# Changing a minibinder against a spondin-like TSP1 domain

The target is a spondin-like TSP1 domain-containing protein from Neoptera.

Target sequence: MVGYRDCRLGVWSEWSACSVSCGIGEMQRRREVIKHPRGAGRQCPPLLQTKWCGSAKDCPPETHFEWITCLV

Starting binder: RKFLEIERRLEKLSAREIIALIRKMIQEIREQASPDDEQVIENLEQAEKLVEEIESSGKFNKNLLIQIYIALVQLKRQL

Computed backbone of the complex, before any changes:
Amino acid sequence: MVGYRDCRLGVWSEWSACSVSCGIGEMQRRREVIKHPRGAGRQCPPLLQTKWCGSAKDCPPETHFEWITCLV
Amino acid sequence: RKFLEIERRLEKLSAREIIALIRKMIQEIREQASPDDEQVIENLEQAEKLVEEIESSGKFNKNLLIQIYIALVQLKRQL
Repeated sequence: MVGYRDCRLGVWSEWSACSVSCGIGEMQRRREVIKHPRGAGRQCPPLLQTKWCGSAKDCPPETHFEWITCLV
Repeated sequence: RKFLEIERRLEKLSAREIIALIRKMIQEIREQASPDDEQVIENLEQAEKLVEEIESSGKFNKNLLIQIYIALVQLKRQL
């Protein structure tokens, strides 16, 4: 049996494109587990990050954001 | 659903009143969030940037302001 081992993660991917071109949306990035933890080793931190993005410049009048659909 | 009530209340306000509510919510979230939560801090900065873009454009898109406020409400609930 191998001894204790902490979770080891790869590098973050590039951020995705913003979910919207106008308004408030989200982008996300991921990373992979390279070595899983063993024993009392530290568990893996989150593999997914999201952050807000978007623009209020040159938005069409009366814009509704599609991210409401994604929240369902 | 539960955001319809919030939307109704905000629709009765001016754009400037909604901006004041947004800035107050941002301050409340800053006070509640861990100072180490870089993701929350970054999201608050994006919200501030969007409000500034709306103000500088002179075109107060009230629907966008309402959406920003709703996003902030959701963020606060996750703290």

Every structure and effect on binding here is computed, so each is presumably a reasonable guess, but none is a measurement.

## Asparagine in place of Gln39

In the starting binder, our first reference, Gln39 hydrogen-bonds to the backbone of target Thr50. What does a shorter amide do?

Prediction: The change is tolerated. Asparagine makes the same hydrogen bond, so glutamine's extra length seems unnecessary. With nothing gained, the reference stays.

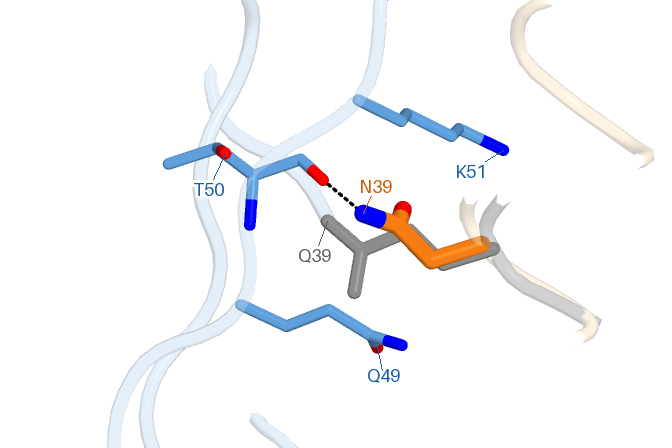
Asparagine (orange) in place of binder Gln39 (gray), with target Gln49, Thr50 and Lys51 in blue. Only one of the repeated predictions is pictured each time, with dashes for its possible hydrogen bonds; a bond that most other predictions lack is treated as absent in the text.

## Lysine in place of Asn43, tyrosine in place of Glu53

Binder Asn43 rests against target Trp52 and hydrogen-bonds to its backbone. Binder Glu53 bonds to the backbone of target Ala56 and touches Lys57. How does a mutant with both replaced fare?

Prediction: Predicted affinity falls sharply, and no reliable binding arrangement emerges. Lost backbone hydrogen bonds could be responsible, but the effects of the two changes cannot be separated.

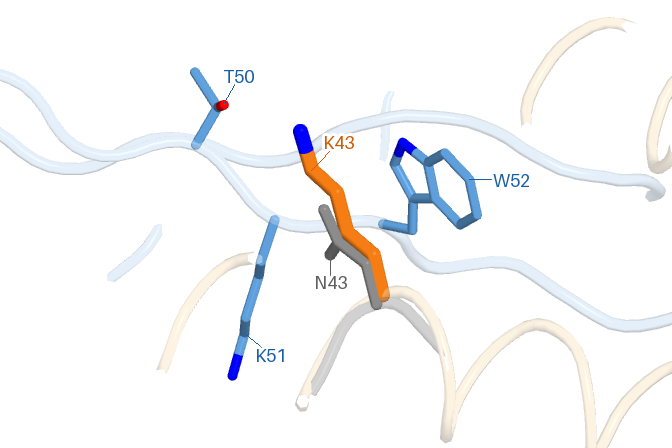
Lysine in place of Asn43, overlaid on the reference pose beside target Thr50, Lys51 and Trp52.

## Phenylalanine in place of Leu50

Leu50, on the binder's third helix, lies against target Ile24 and Ser55. How does an aromatic ring suit this spot?

Prediction: The mutant is predicted to bind more weakly. The ring adds contacts with target Gly54 and Ala56, but binder Gln46 loses its hydrogen bond to the Gly54 backbone. The extra bulk may disturb the neighboring fit.

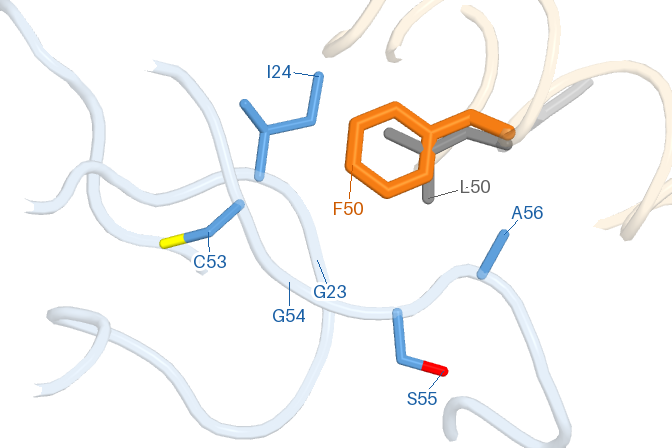
Phenylalanine in place of Leu50, near target Ile24, Gly54, Ser55 and Ala56.

## Lysine in place of Asn63

Asn63, on the binder's fourth helix, only grazes target Glu62. Does a positive charge here matter?

Prediction: Predicted affinity holds steady. Lysine settles against target Phe65 and forms no salt bridge with Glu62, which may be why the charge adds little. The change is not kept.

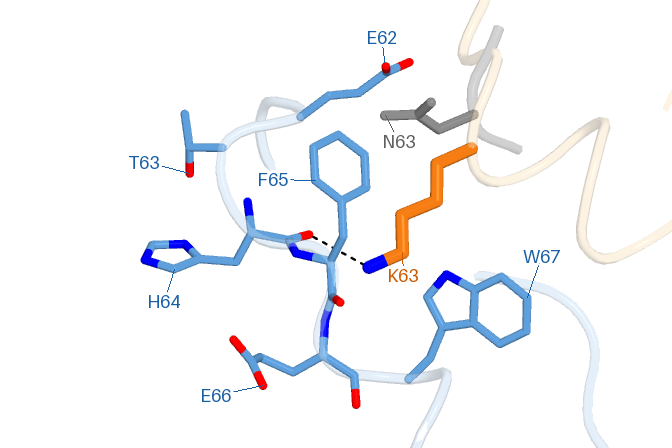
Lysine in place of Asn63, alongside the target stretch from Glu62 to Trp67.

## Glutamine in place of Glu53

Binder Glu53, on the third helix, meets the backbone of target Ala56 and lies against Lys57. What happens without its negative charge?

Prediction: Little effect on binding is expected, and the reference stands. Glutamine preserves both the hydrogen bond and the packing, suggesting that neither needs the charge.

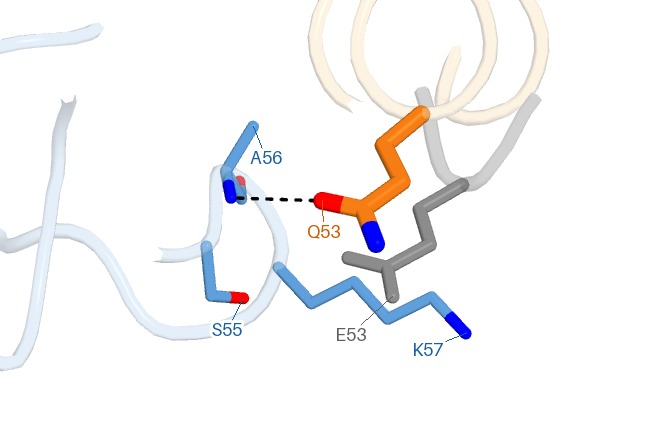
Glutamine in place of Glu53, with target Ser55, Ala56 and Lys57.

## Alanine in place of Leu64

From the binder's fourth helix, Leu64 reaches Gly23 and Ala56 in the target's loops. What does trimming it to a methyl group do?

Prediction: The change is expected to hurt binding. Alanine makes no lasting contact with the target. These small loop residues probably need the binder to supply the nonpolar bulk that closes the gap.

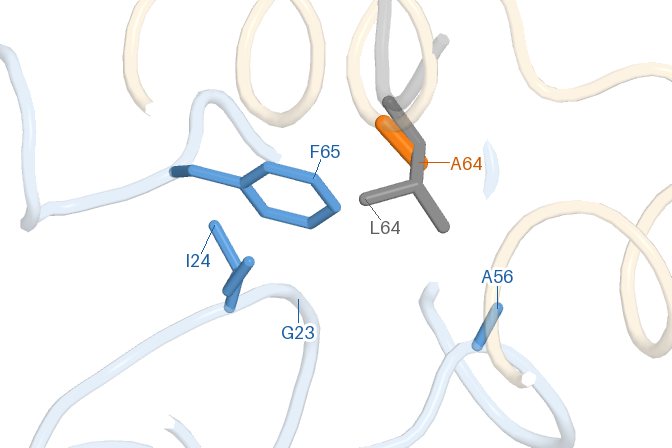
Alanine in place of Leu64, near target Gly23, Ile24, Ala56 and Phe65.

## Asparagine in place of Gln39, phenylalanine in place of Leu72

Binder Gln39 bonds to the backbone of target Thr50, while Leu72 on the fourth helix presses against target Trp52. What comes of shortening one and enlarging the other?

Prediction: The pair is predicted to be severely damaging, and the binder cannot be placed with confidence. Since the asparagine alone is tolerated, phenylalanine is the likelier cause, perhaps because it crowds Trp52.

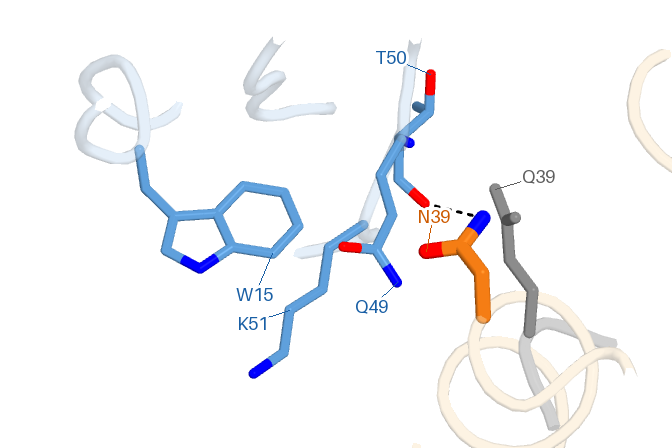
Asparagine in place of Gln39, with target Trp15, Gln49, Thr50 and Lys51.

## Lysine in place of Gln46

Binder Gln46 lies along a target strand, touching Trp52 and Cys53 and hydrogen-bonding to the Gly54 backbone. How does lysine compare?

Prediction: The mutant is predicted to bind about as tightly, so the reference remains. Lysine keeps these interactions and also leans on Gly54. Its long chain and polar tip apparently do glutamine's job.

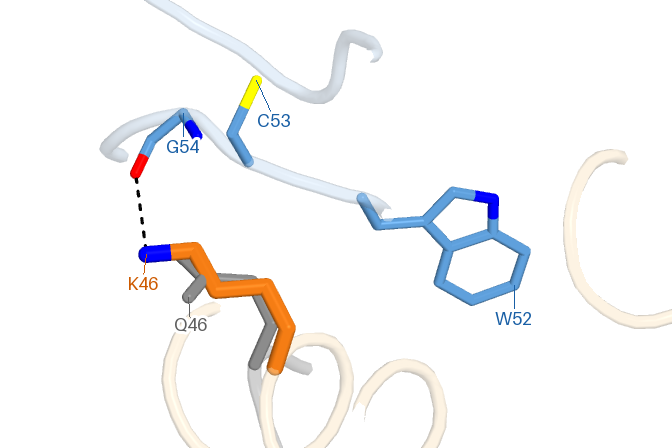
Lysine in place of Gln46, beside target Trp52, Cys53 and Gly54.

## Tyrosine in place of Leu50

Binder Leu50 offers target Ile24 and Ser55 a purely nonpolar side chain. What about a ring carrying a hydroxyl?

Prediction: Tyrosine is predicted to diminish binding. It hydrogen-bonds to the backbone of target Cys53 and reaches Trp52 and Ala56, but the binder shifts position. As with phenylalanine, the ring may be too large for the original fit.

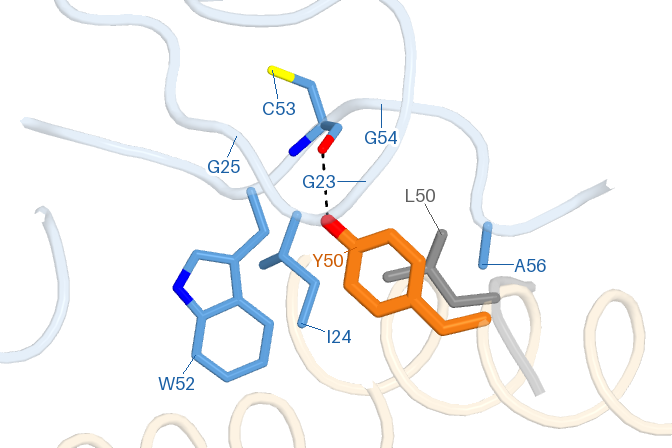
Tyrosine in place of Leu50, among target Ile24, Trp52, Cys53 and Ala56.

## Threonine in place of Gln39

Binder Gln39 extends from the third helix to the backbone of target Thr50. Does a short, branched alcohol behave differently?

Prediction: Predicted affinity is essentially unchanged. Threonine hydrogen-bonds to target Gln49 instead, seemingly an even trade. The starting binder is still the reference.

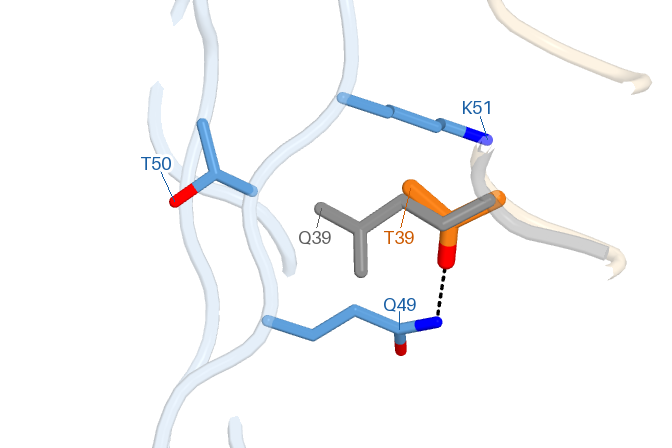
Threonine in place of Gln39, next to target Gln49, Thr50 and Lys51.

## Threonine in place of Gln46, glutamine in place of Leu75

Binder Gln46 and Leu75 both touch target Trp52, and Gln46 also engages Cys53 and the Gly54 backbone. What if the first becomes smaller and the second polar?

Prediction: Predicted affinity rises, and this mutant becomes the reference. Both new residues contact Trp52, and threonine still touches Cys53. Binder Lys49 takes over the hydrogen bond to Gly54, possibly because threonine leaves it room. Neither change is tried alone, so the credit belongs to the pair.

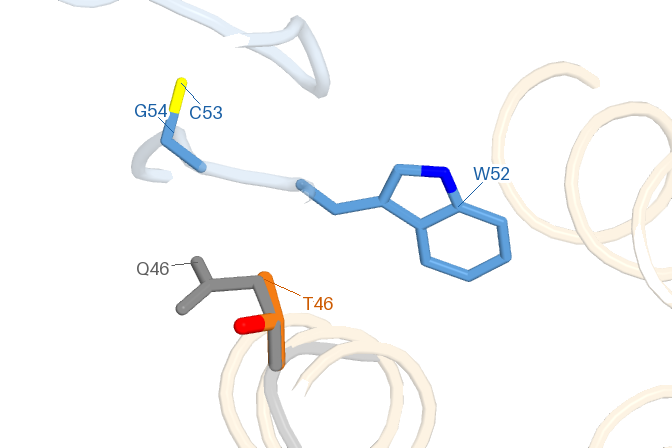
Threonine in place of Gln46, with target Trp52, Cys53 and Gly54.

## Tyrosine in place of Leu50, in the new reference

Binder Leu50 still contacts target Ile24 and Ser55, now with the smaller Thr46 one helical turn away. How does tyrosine fare in this setting?

Prediction: This mutant is predicted to bind far more weakly. Tyrosine bonds to the backbones of target Cys53 and Gly54, but the binder moves: its Thr46 leaves Cys53, and its Lys49 loses the bond to Gly54. The ring seems to gain contacts at its neighbors' expense.

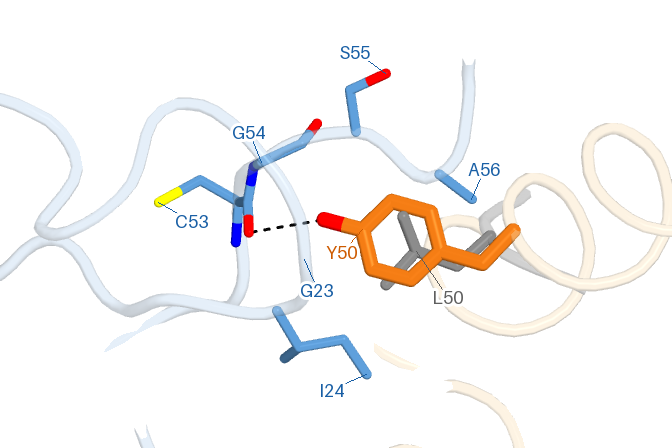
Tyrosine in place of Leu50, near target Ile24 and Cys53 through Ala56.

## Methionine in place of Lys2, isoleucine in place of Leu50

Lys2, on the binder's first helix, has no consistent target contact, while Leu50 meets target Ile24 and Ser55. What do these two nonpolar replacements do?

Prediction: The pair is predicted to be tolerated, and is not carried forward. Methionine stays off the interface. Isoleucine keeps leucine's contacts and adds target Gly54, consistent with a site that suits medium-sized aliphatic side chains.

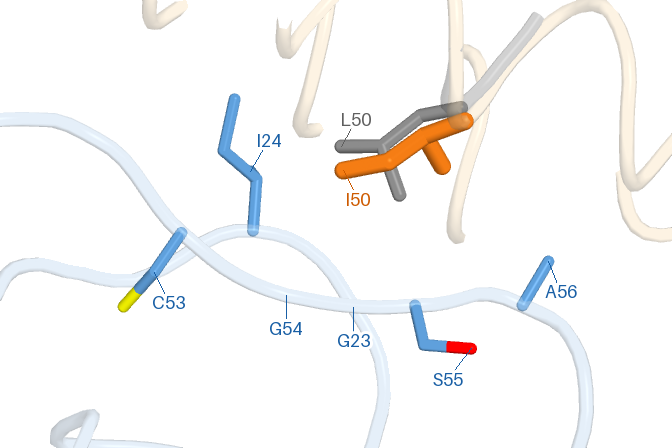
Isoleucine in place of Leu50, beside target Ile24, Gly54 and Ser55.

## Isoleucine in place of Gln39

In the reference, binder Gln39 touches target Gln49 and bonds to the Thr50 backbone. What happens with a side chain that cannot hydrogen-bond?

Prediction: Isoleucine is predicted to boost binding, making this mutant the reference. It nestles against target Trp15, Gln49 and Lys51, while binder Leu64 gains contact with target Ile24. Covering the tryptophan ring and nearby methylene groups is probably worth more than the hydrogen bond that glutamine, asparagine or threonine provides.

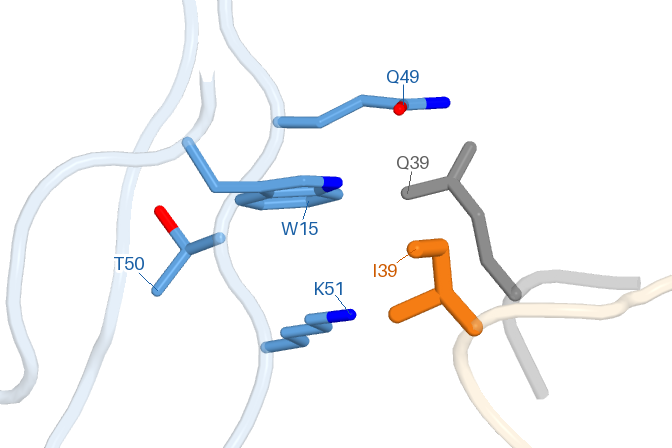
Isoleucine in place of Gln39, with target Trp15, Gln49, Thr50 and Lys51.

## Methionine in place of both Asn43 and Ile68

Binder Asn43 holds target Trp52 through packing and a backbone hydrogen bond, whereas binder Ile68 just brushes target Ile24. How do two flexible, nonpolar side chains compare?

Prediction: The changes are expected to hurt binding badly, and no dependable complex emerges. Methionine cannot reproduce asparagine's hydrogen bonding, a plausible cause given that both mutants lacking Asn43 fare so poorly. Each carries a second change, however, so this remains an inference.

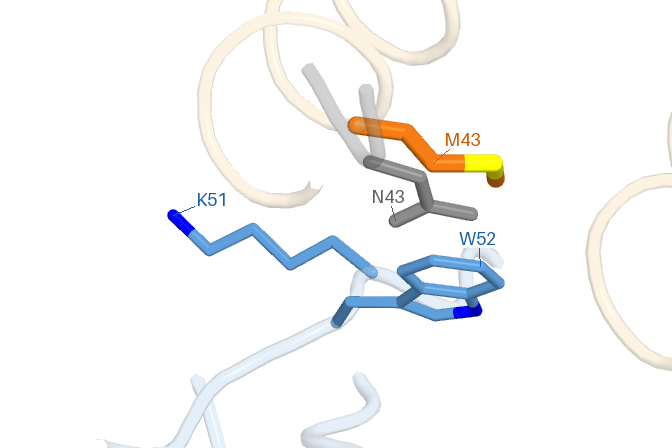
Methionine in place of Asn43, next to target Lys51 and Trp52.

## Arginine in place of Lys49, lysine in place of Ala71

Binder Lys49 bonds to the backbone of target Gly54, and Ala71 on the fourth helix touches target Trp52. What do larger, positively charged side chains bring?

Prediction: Predicted affinity stays level, and the reference is retained. Arginine keeps the backbone bond. Lysine contacts target Ile24 and Trp52 and forms a salt bridge with Glu26. The contacts alone do not explain why this brings no gain.

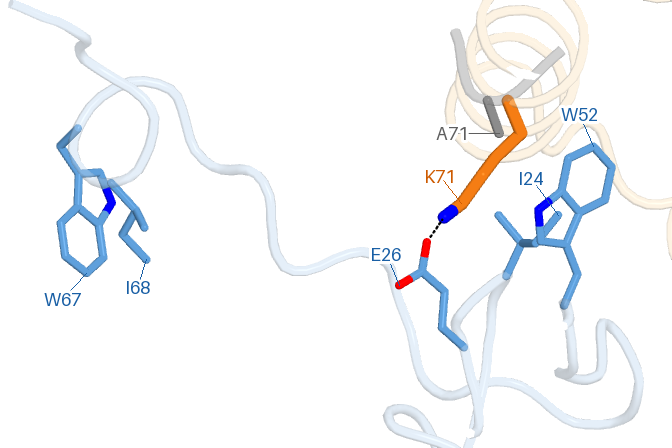
Lysine in place of Ala71, near target Ile24, Glu26 and Trp52.

## The resulting binder

The best design overall has isoleucine in place of Gln39, threonine in place of Gln46 and glutamine in place of Leu75. It is predicted to bind more tightly than the starting binder, with a confidently modelled interface.

Final sequence: RKFLEIERRLEKLSAREIIALIRKMIQEIREQASPDDEIVIENLETAEKLVEEIESSGKFNKNLLIQIYIALVQQKRQL

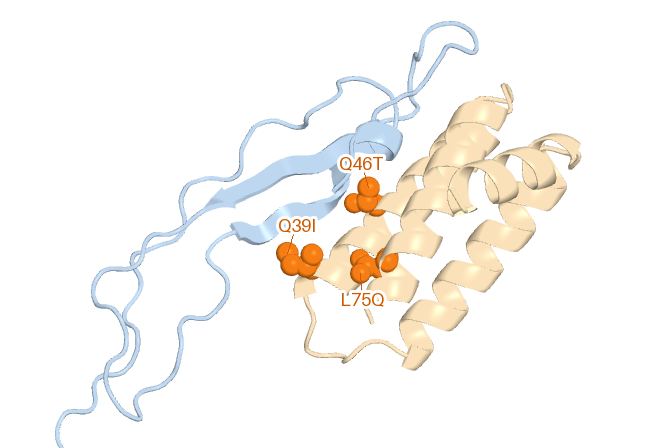
The final complex, with the target pale blue, the binder pale orange and its changed side chains Ile39, Thr46 and Gln75 as orange spheres.

## What this target wants from a binder

The predictions favor a binder whose third and fourth helices gather around target Trp52, using Asn43, Thr46, Ala71, Leu72 and Gln75. Thr46 and Gln75 are supported as a pair. Polar side chains at binder positions 43, 49 and 53 hydrogen-bond to the target backbone at Trp52, Gly54 and Ala56. Asparagine looks safest at 43, while lysine or arginine appears to serve at 49, and glutamate or glutamine at 53.

On either side, the predictions favor aliphatic packing: isoleucine at 39 against target Trp15, leucine or isoleucine at 50 against target Ile24, and leucine at 64 against target Gly23 and Ala56.

They argue against aromatic rings at binder position 50 and alanine at 64 and, less certainly, against phenylalanine at 72 or replacing Asn43. Extra contacts do not guarantee higher predicted affinity, especially when they displace those a neighbor already makes.